Q: What chemical problem does this site on Gp15, from Naesvirus, pose for a binder?

A: It mixes arginines with nonpolar side chains and exposed loop backbone, so a partner must accommodate positive charge, greasy surface and hydrogen-bonding groups side by side. All structures and binding outcomes here are computed, not measured.

Q: The target sequence is: MLTIPSHKLKAALTHAAKQDIRYYLNGILLEAAVNGDLHIVATDGHRAFIGRIAGGATSWPEFTSLIIPTDAIKVAAKKGDVTVAPAGARYALGSTLFDAIDGRFPDWRRIVPRGPAQPNENDWNADYLADAQTALRTWSGRKYAVTRLTPRGKNAGATVTCADDSAFSVLVPVRCGKDEVIVDDAFEPAAAR

The starting minibinder, 92 residues long, is: MSEEEKKLFEEEVEKLFNVIIDEYGQYKGFLSMNIKMDIEEDSPYGIMKKYVEEKGKVDVEEFKKSPEYKEIKKQVDELLEKHKDSIKKALK

Predicted structure:
Amino acid sequence: MLTIPSHKLKAALTHAAKQDIRYYLNGILLEAAVNGDLHIVATDGHRAFIGRIAGGATSWPEFTSLIIPTDAIKVAAKKGDVTVAPAGARYALGSTLFDAIDGRFPDWRRIVPRGPAQPNENDWNADYLADAQTALRTWSGRKYAVTRLTPRGKNAGATVTCADDSAFSVLVPVRCGKDEVIVDDAFEPAAAR
Amino acid sequence: MSEEEKKLFEEEVEKLFNVIIDEYGQYKGFLSMNIKMDIEEDSPYGIMKKYVEEKGKVDVEEFKKSPEYKEIKKQVDELLEKHKDSIKKALK
């Protein structure tokens, strides 16, 4: 069975889809790496969260991957560690029984932007950036997390990172419009007249 | 396939990807993630990979005249329509 800190599962929830027609996105991927690390992944097609627990899959050598419905995580991942194990034809997350979501979760390695930082030429959804900071703070177990957005050029995705290098978010850019703030006489205080 | 051949292949696929994405303005972000997520052979990204496998080094103007280009554009337009509500929320 796997043993996972509940706060690390909760961190990924912020990036999971809600009622997407791609039903497999309405869950969180647990994926074993060949080196025994456990990846915890969520995406809604606009942003993604990727966390890594070093050695997190070594307790279950036969484990490959599993998509846990977000509803099961909301119920079971409260405080401390939670276990993931087979329970007959189903699975258990702690004492909560669930059916794994049947589907092919996206390969997160394809959507992670790579290469060096480039000047920012994009606009970003501020709510998604706030969610990334919240997820990284929750993952690390800290009350506060300073985050870095690293853009990679025009129209390219960015990574959002913090001091805990075991997790990161990916944001895709948006476009909010053209204009800059135009400072004119309307911005001057009435007393300056 | 050698590491060098893989790199060249991926660079050619990325050329086609950028040709398509650059036509879609404000939807580039959504399409960049969602096109690369779909691994099916008949998906936009799958068609791009097959095109590069057959042609090797691609000519962008020839690609834009191809039936592959038309099919990719059709599927991308369908993808945007299918997800229009979630896209509207993300651009809010």

Each design mutates the incumbent, the best binder so far. Should I expect Lys28 to Arg, Gly29 to Glu and Lys36 to His to leave binding intact, or change it?

A: Change it, for the worse, by prediction. In the binder's helix 2, Lys28 rests on target Asn155, Gly29 grazes target Val172 and Pro173, and Lys36 grazes target Arg110. The mutant cannot be placed reliably, so its contacts are unknown. Glutamate may crowd the space glycine leaves, but no mutation is isolated.

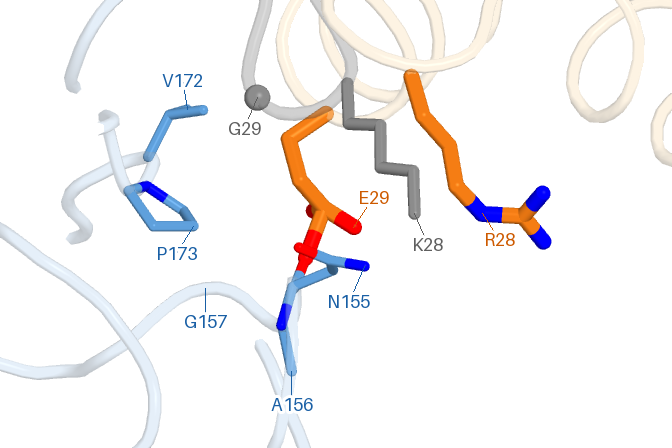
Gly29 to Glu and Lys28 to Arg near target Asn155, Val172 and Pro173, with old side chains gray, new ones orange and target residues blue. Dashes in these pictures mark polar contacts in a single prediction; only those that persist from model to model count as bonds in the text.

Q: Claim: Ala90 to Tyr makes a better binder than the incumbent. Agree or disagree?

A: Disagree; predicted binding is about equal. Both side chains, in helix 5, lie against target His46 and Tyr128, but the mutant loses a backbone hydrogen bond to target Asn125. The ring offers no evident net gain, and alanine stays.

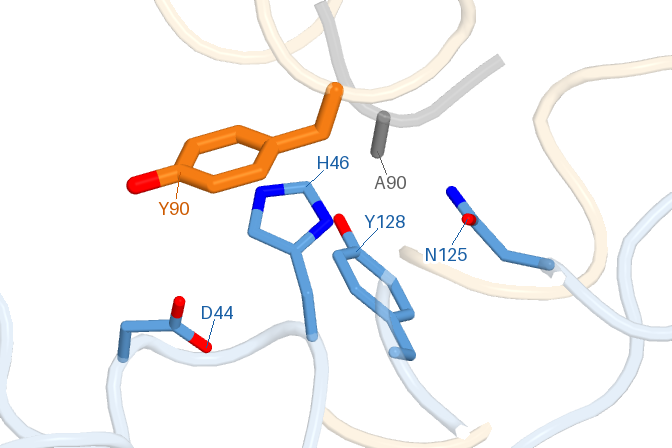
Ala90 to Tyr beside target His46, Asn125 and Tyr128.

Q: Is Glu40 to Asp expected to increase affinity?

A: Yes, an increase is expected, and Asp40 is kept. Glu40, in a binder loop, forms a salt bridge with target Arg104, while the shorter aspartate has no lasting target contact. The contacts don't explain the gain, but that bridge appears dispensable.

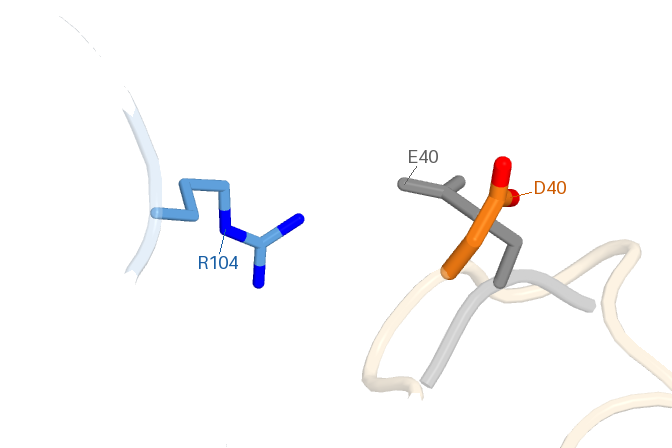
Glu40 to Asp near target Arg104.

Q: Choose one label for Lys28 to Glu, Lys36 to Ala and Ile87 to Val: beneficial, detrimental or neutral.

A: Detrimental, as modelled. Position 28 still meets target Asn155, and position 87, in helix 5, still just brushes target His46. In the incumbent, Lys36 lies along target Arg110 and hydrogen-bonds to it through the backbone; alanine barely reaches it. That loss is a plausible cause, though binder Ala90 also leaves target Tyr128.

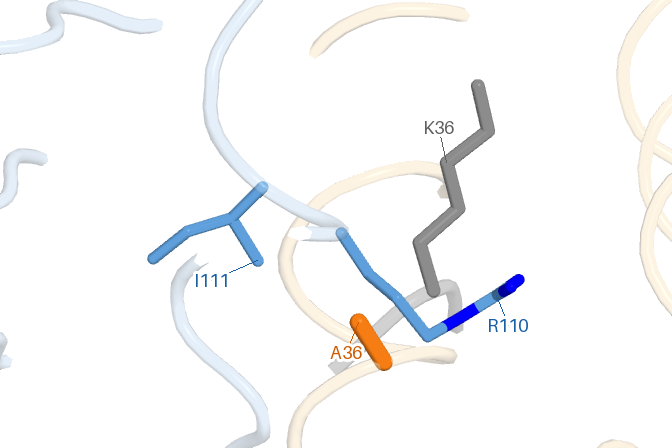
Lys36 to Ala beside target Arg110 and Ile111.

Q: Are Phe30 to Arg, Asn34 to Ser and Met37 to Asn likely to make the binder stickier?

A: No, it is predicted to be far less sticky. Along helix 2, Phe30 covers target His46, Asn34 hydrogen-bonds to target Arg22 and the Gly45 backbone, and Met37 sits on target Pro106. No dependable bound arrangement emerges. Making two nonpolar residues polar while shortening a hydrogen-bonding one probably dismantles this face.

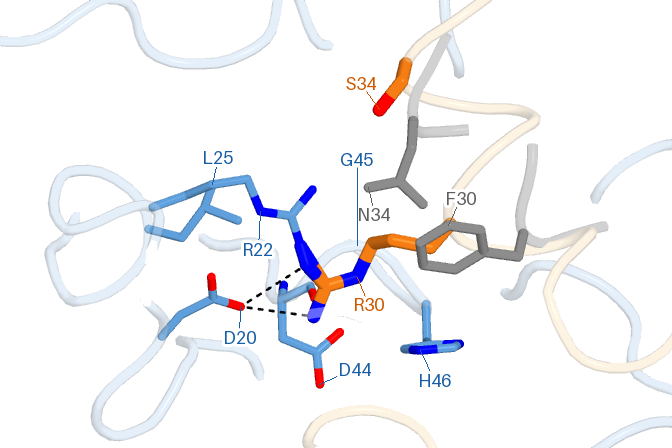
Phe30 to Arg and Asn34 to Ser near target Arg22, Gly45 and His46.

Q: What's the binding verdict on Glu11 to Lys?

A: Indifferent: no real change is predicted. Neither residue at this helix 1 position keeps contact with the target, which may be why reversing the charge matters little. The incumbent stands.

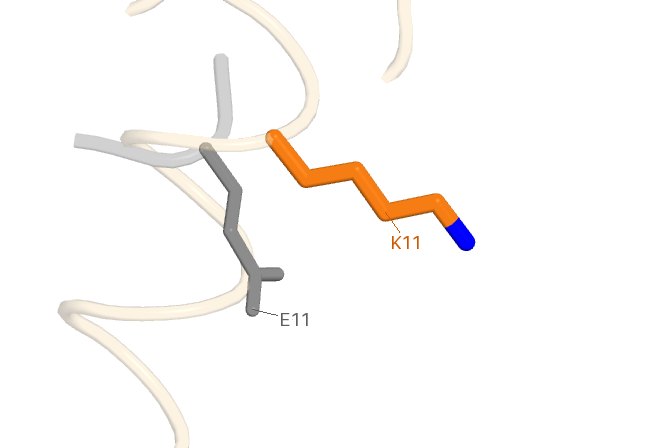
Glu11 to Lys, with no target residue close enough to draw.

Q: Should I expect Lys28 to Ala and Glu41 to Pro to preserve binding, or change it?

A: Change it, for the better, in the prediction, and both carry forward. Alanine still meets target Asn155, and binder Asp22 gains a hydrogen bond to that residue. Loop position 41 stays off the target. A smaller side chain may make room, or proline may stiffen the loop; the effects aren't separated.

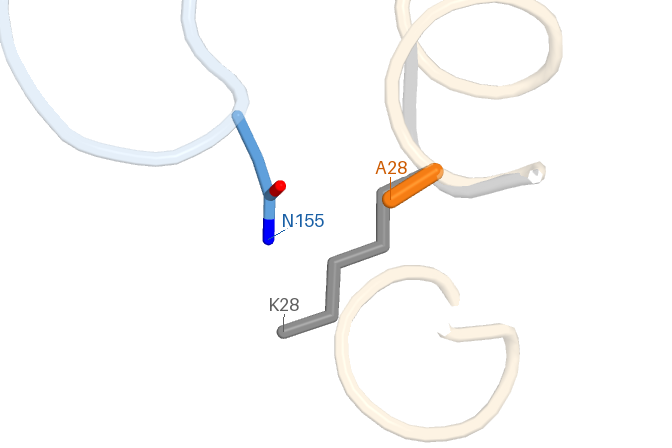
Lys28 to Ala beside target Asn155.

Q: Claim: Phe30 to His, Asp38 to Ala and Ile39 to Asn improve on the incumbent. Agree or disagree?

A: Disagree; predicted binding is much worse. Besides Phe30 on target His46, this alters the loop after helix 2, where Asp38 makes a backbone hydrogen bond to target Arg110 and Ile39 leans on target Arg104 and Asp107. The mutant's position is too uncertain to assign contacts or blame.

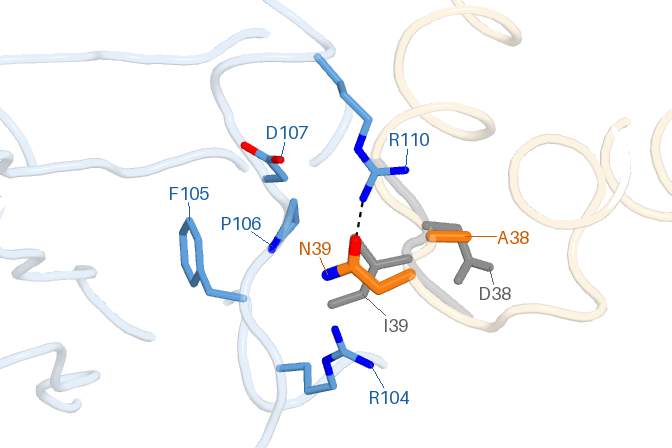
Ile39 to Asn and Asp38 to Ala near target Arg104, Asp107 and Arg110.

Q: Are Phe17 to Asn and Ile39 to Gln expected to increase affinity?

A: Yes, an increase is expected, and both join the incumbent. Position 17, in helix 1, stays clear of the target. Gln39 keeps isoleucine's packing on target Arg104 and adds hydrogen bonds to it and to the target Phe105 backbone. Binder Ser32 also bonds to the target Asn155 backbone, while binder Met33 leaves target His46. A long amide plausibly suits this polar loop, though it isn't tested alone.

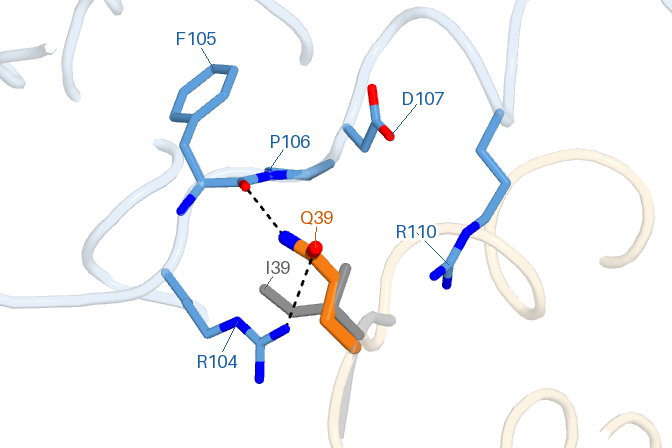
Ile39 to Gln beside target Arg104 and Phe105.

Q: Which label fits Phe30 to His with Gln39 to Lys: beneficial, detrimental or neutral?

A: Detrimental, by prediction. His30 adds a hydrogen bond to target His46 and touches target Val172. Lys39 still bonds to target Arg104 and Phe105, but its packing shifts to target Pro106 and Asp107. Binder Ser32 loses its bond, and binder Asn34 stops packing on target Gly45. Positive charge near arginines may be unwelcome, or histidine may be a poor substitute for the nonpolar ring.

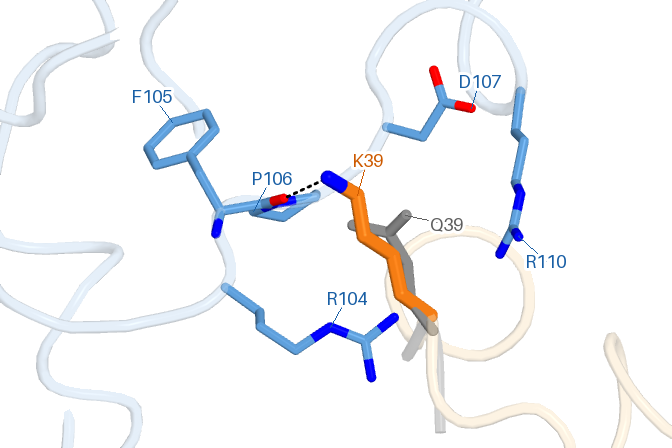
Gln39 to Lys near target Arg104, Phe105, Pro106 and Asp107.

Q: Is Leu79 to Phe likely to make the binder stickier?

A: No, predicted binding is essentially unchanged, so leucine stays. From helix 5, the ring reaches target Arg22, which leucine doesn't. Aromatic rings pair well with arginine, but binder Asp22 loses its bond to target Asn155, perhaps offsetting the benefit.

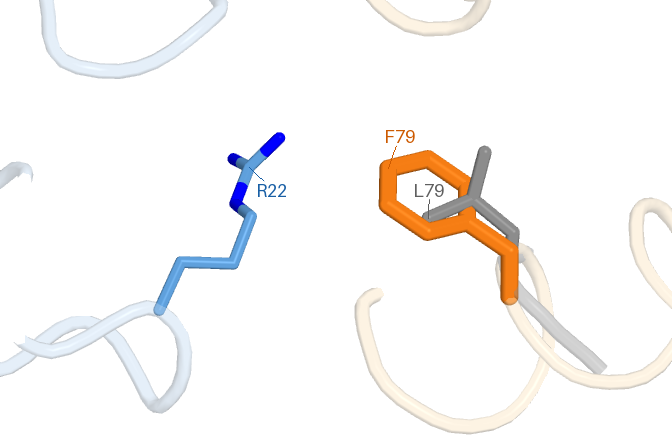
Leu79 to Phe beside target Arg22.

Q: What's the verdict on Ala28 to Pro with Tyr45 to Ser?

A: Strongly unfavorable: much weaker binding is predicted. Pro28 still touches target Asn155, but binder Ser32 loses its bond there. In helix 3, Tyr45's packing on target Arg110 gives way to a serine hydrogen bond. Proline may distort helix 2, and a small hydroxyl may not replace a broad ring.

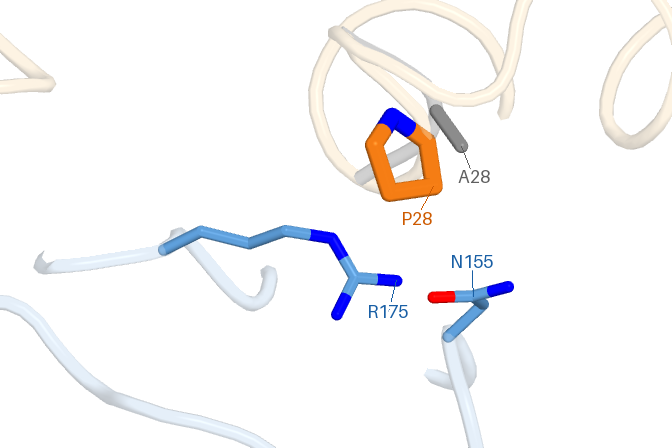
Ala28 to Pro near target Asn155 and Arg175.

Q: Should I expect Glu11 to Lys, Lys49 to Met and Leu79 to Phe together to leave binding intact, or change it?

A: Change it, for the better, as computed, and all three are kept. Lys49, in helix 3, holds a positive charge near target Arg110; methionine is neutral and only skims it. Phe79 again meets target Arg22, and Lys11 stays off the target. Those two each made little difference alone, so relieved repulsion is the likeliest explanation, though a joint effect is possible.

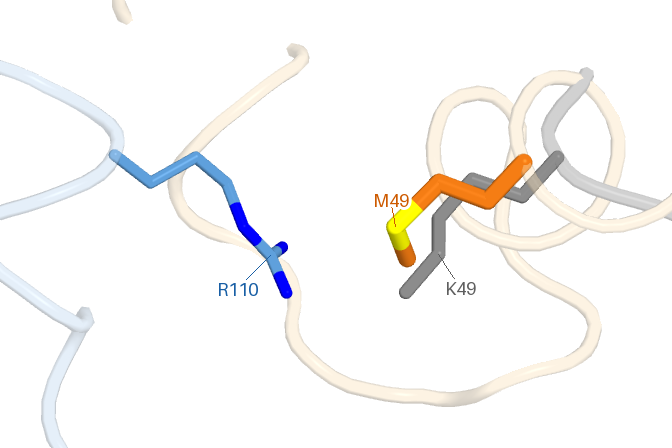
Lys49 to Met near target Arg110.

Q: Claim: Met37 to Glu with Leu91 to Val beats the incumbent. Agree or disagree?

A: Disagree; it is predicted to bind far worse. Met37 nestles among target Leu25, Gly45 and Pro106. Glutamate gains a salt bridge to target Arg22 and touches Pro106 and Ile111, but gives up Leu25 and Gly45. Position 91, in helix 5, keeps its contact with target Val174. Putting charge into a nonpolar patch probably costs more than the bridge repays.

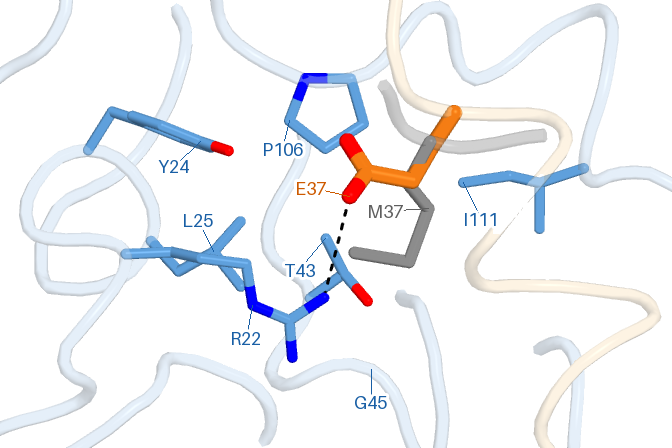
Met37 to Glu among target Arg22, Leu25, Gly45, Pro106 and Ile111.

Q: Are Gly29 to Asn and Met33 to Leu expected to raise affinity?

A: No; a large decrease is expected. In helix 2, Met33 reaches target Gly45, His46, Arg47, Ile111 and Val172; leucine misses Arg47. Asn29 presses on target Pro173, which glycine only grazes. Binder Ala28 and Ala90 also lose contacts, suggesting that added bulk or branching shifts the binder's seating.

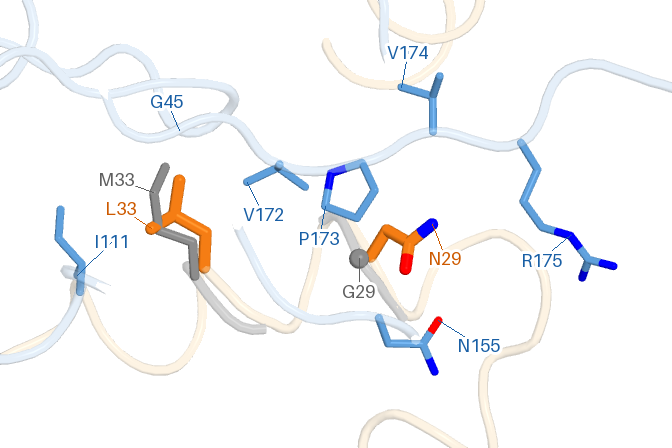
Met33 to Leu and Gly29 to Asn near target Gly45, Ile111, Val172 and Pro173.

Q: Is Gln26 to Glu beneficial, detrimental or neutral?

A: Neutral, as modelled. This loop residue touches target Arg175 in the starting design, but here neither glutamine nor glutamate holds a target contact. The new charge apparently finds no partner, and glutamine remains.

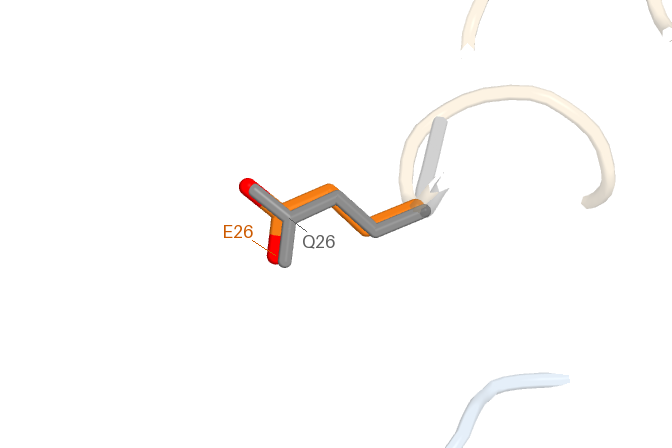
Gln26 to Glu, with no target residue near enough to show.

Q: Are Met33 to Ile and Lys36 to Gly likely to make the binder stickier?

A: No, far less sticky is the prediction. Ile33 loses target His46 and Arg47, Gly36 loses the packing and backbone bond to target Arg110, and binder Ser32 loses its bond too. Isoleucine probably lacks methionine's reach, and glycine may loosen the helix; either could contribute.

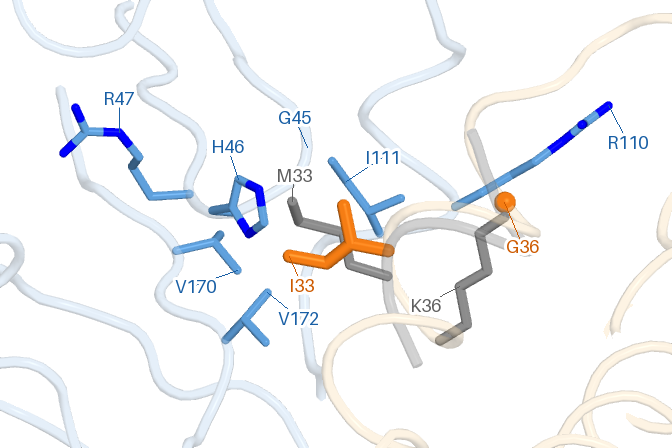
Met33 to Ile and Lys36 to Gly near target His46, Arg47 and Arg110.

Q: What's the binding verdict on Asp38 to Ala with Phe79 to Met?

A: Unfavorable: weaker predicted binding. Ala38 retains the backbone bond to target Arg110, but Met79 doesn't hold target Arg22, and binder Met33 trades target His46 for Val170. Since the ring at 79 added little alone, removing a negative charge near arginines may also matter.

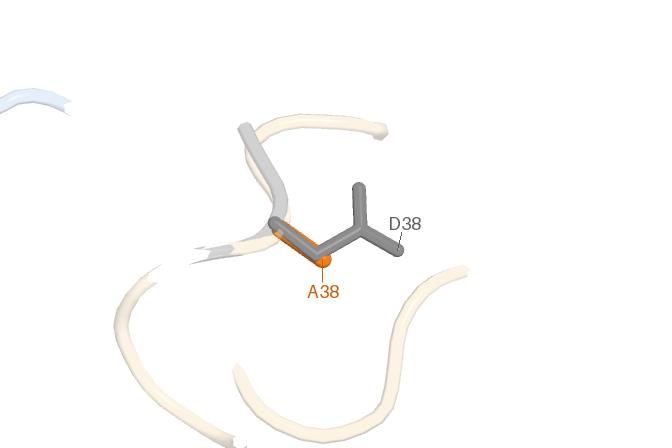
Asp38 to Ala, with no target residue close enough to draw.

Q: Which design is best overall?

A: The incumbent carrying Lys11, Asn17, Ala28, Gln39, Asp40, Pro41, Met49 and Phe79. It is predicted to bind far better than the start, with a confidently modelled interface.

Its sequence is: MSEEEKKLFEKEVEKLNNVIIDEYGQYAGFLSMNIKMDQDPDSPYGIMMKYVEEKGKVDVEEFKKSPEYKEIKKQVDEFLEKHKDSIKKALK

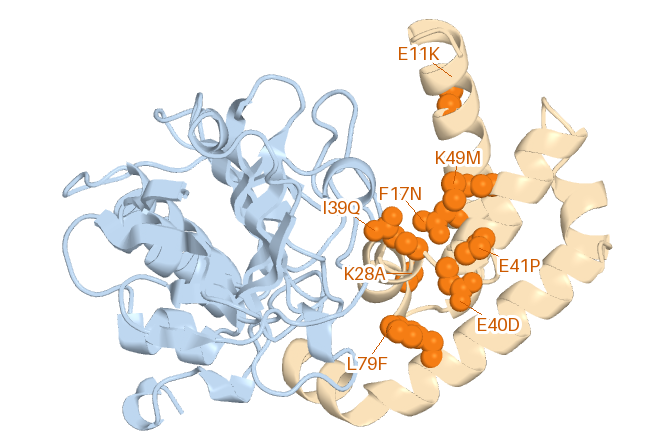
The final complex, target pale blue and binder pale orange, with side chains that differ from the start as orange spheres.

Q: What does this target want from a binder?

A: The predictions favor a helix 2 with long, unbranched, nonpolar residues at 33 and 37, covering the target from Leu25 and Gly45 to Pro106, Ile111 and Val172. Around them, they favor binder Phe30 on target His46, an amide at 34 for target Arg22 and Gly45, small residues at 28 and 29, and Ser32 bonding to the target Asn155 backbone.

Near target Arg104 and Arg110, they favor binder Gln39, Asp38 and the shorter acid at 40, packing from Lys36 and Tyr45, and a neutral residue at 49. Binder helix 5 completes the interface, with Phe79 and His83 on target Arg22, Ser86 and Ala90 at target His46, and Leu91 on target Val174.

Most of these preferences are inferred from grouped mutations. With that caution, the predictions argue against charge at 37, branching at 33, bulk at 29, proline at 28, trimming Lys36, and trading close packing for an extra salt bridge or hydrogen bond.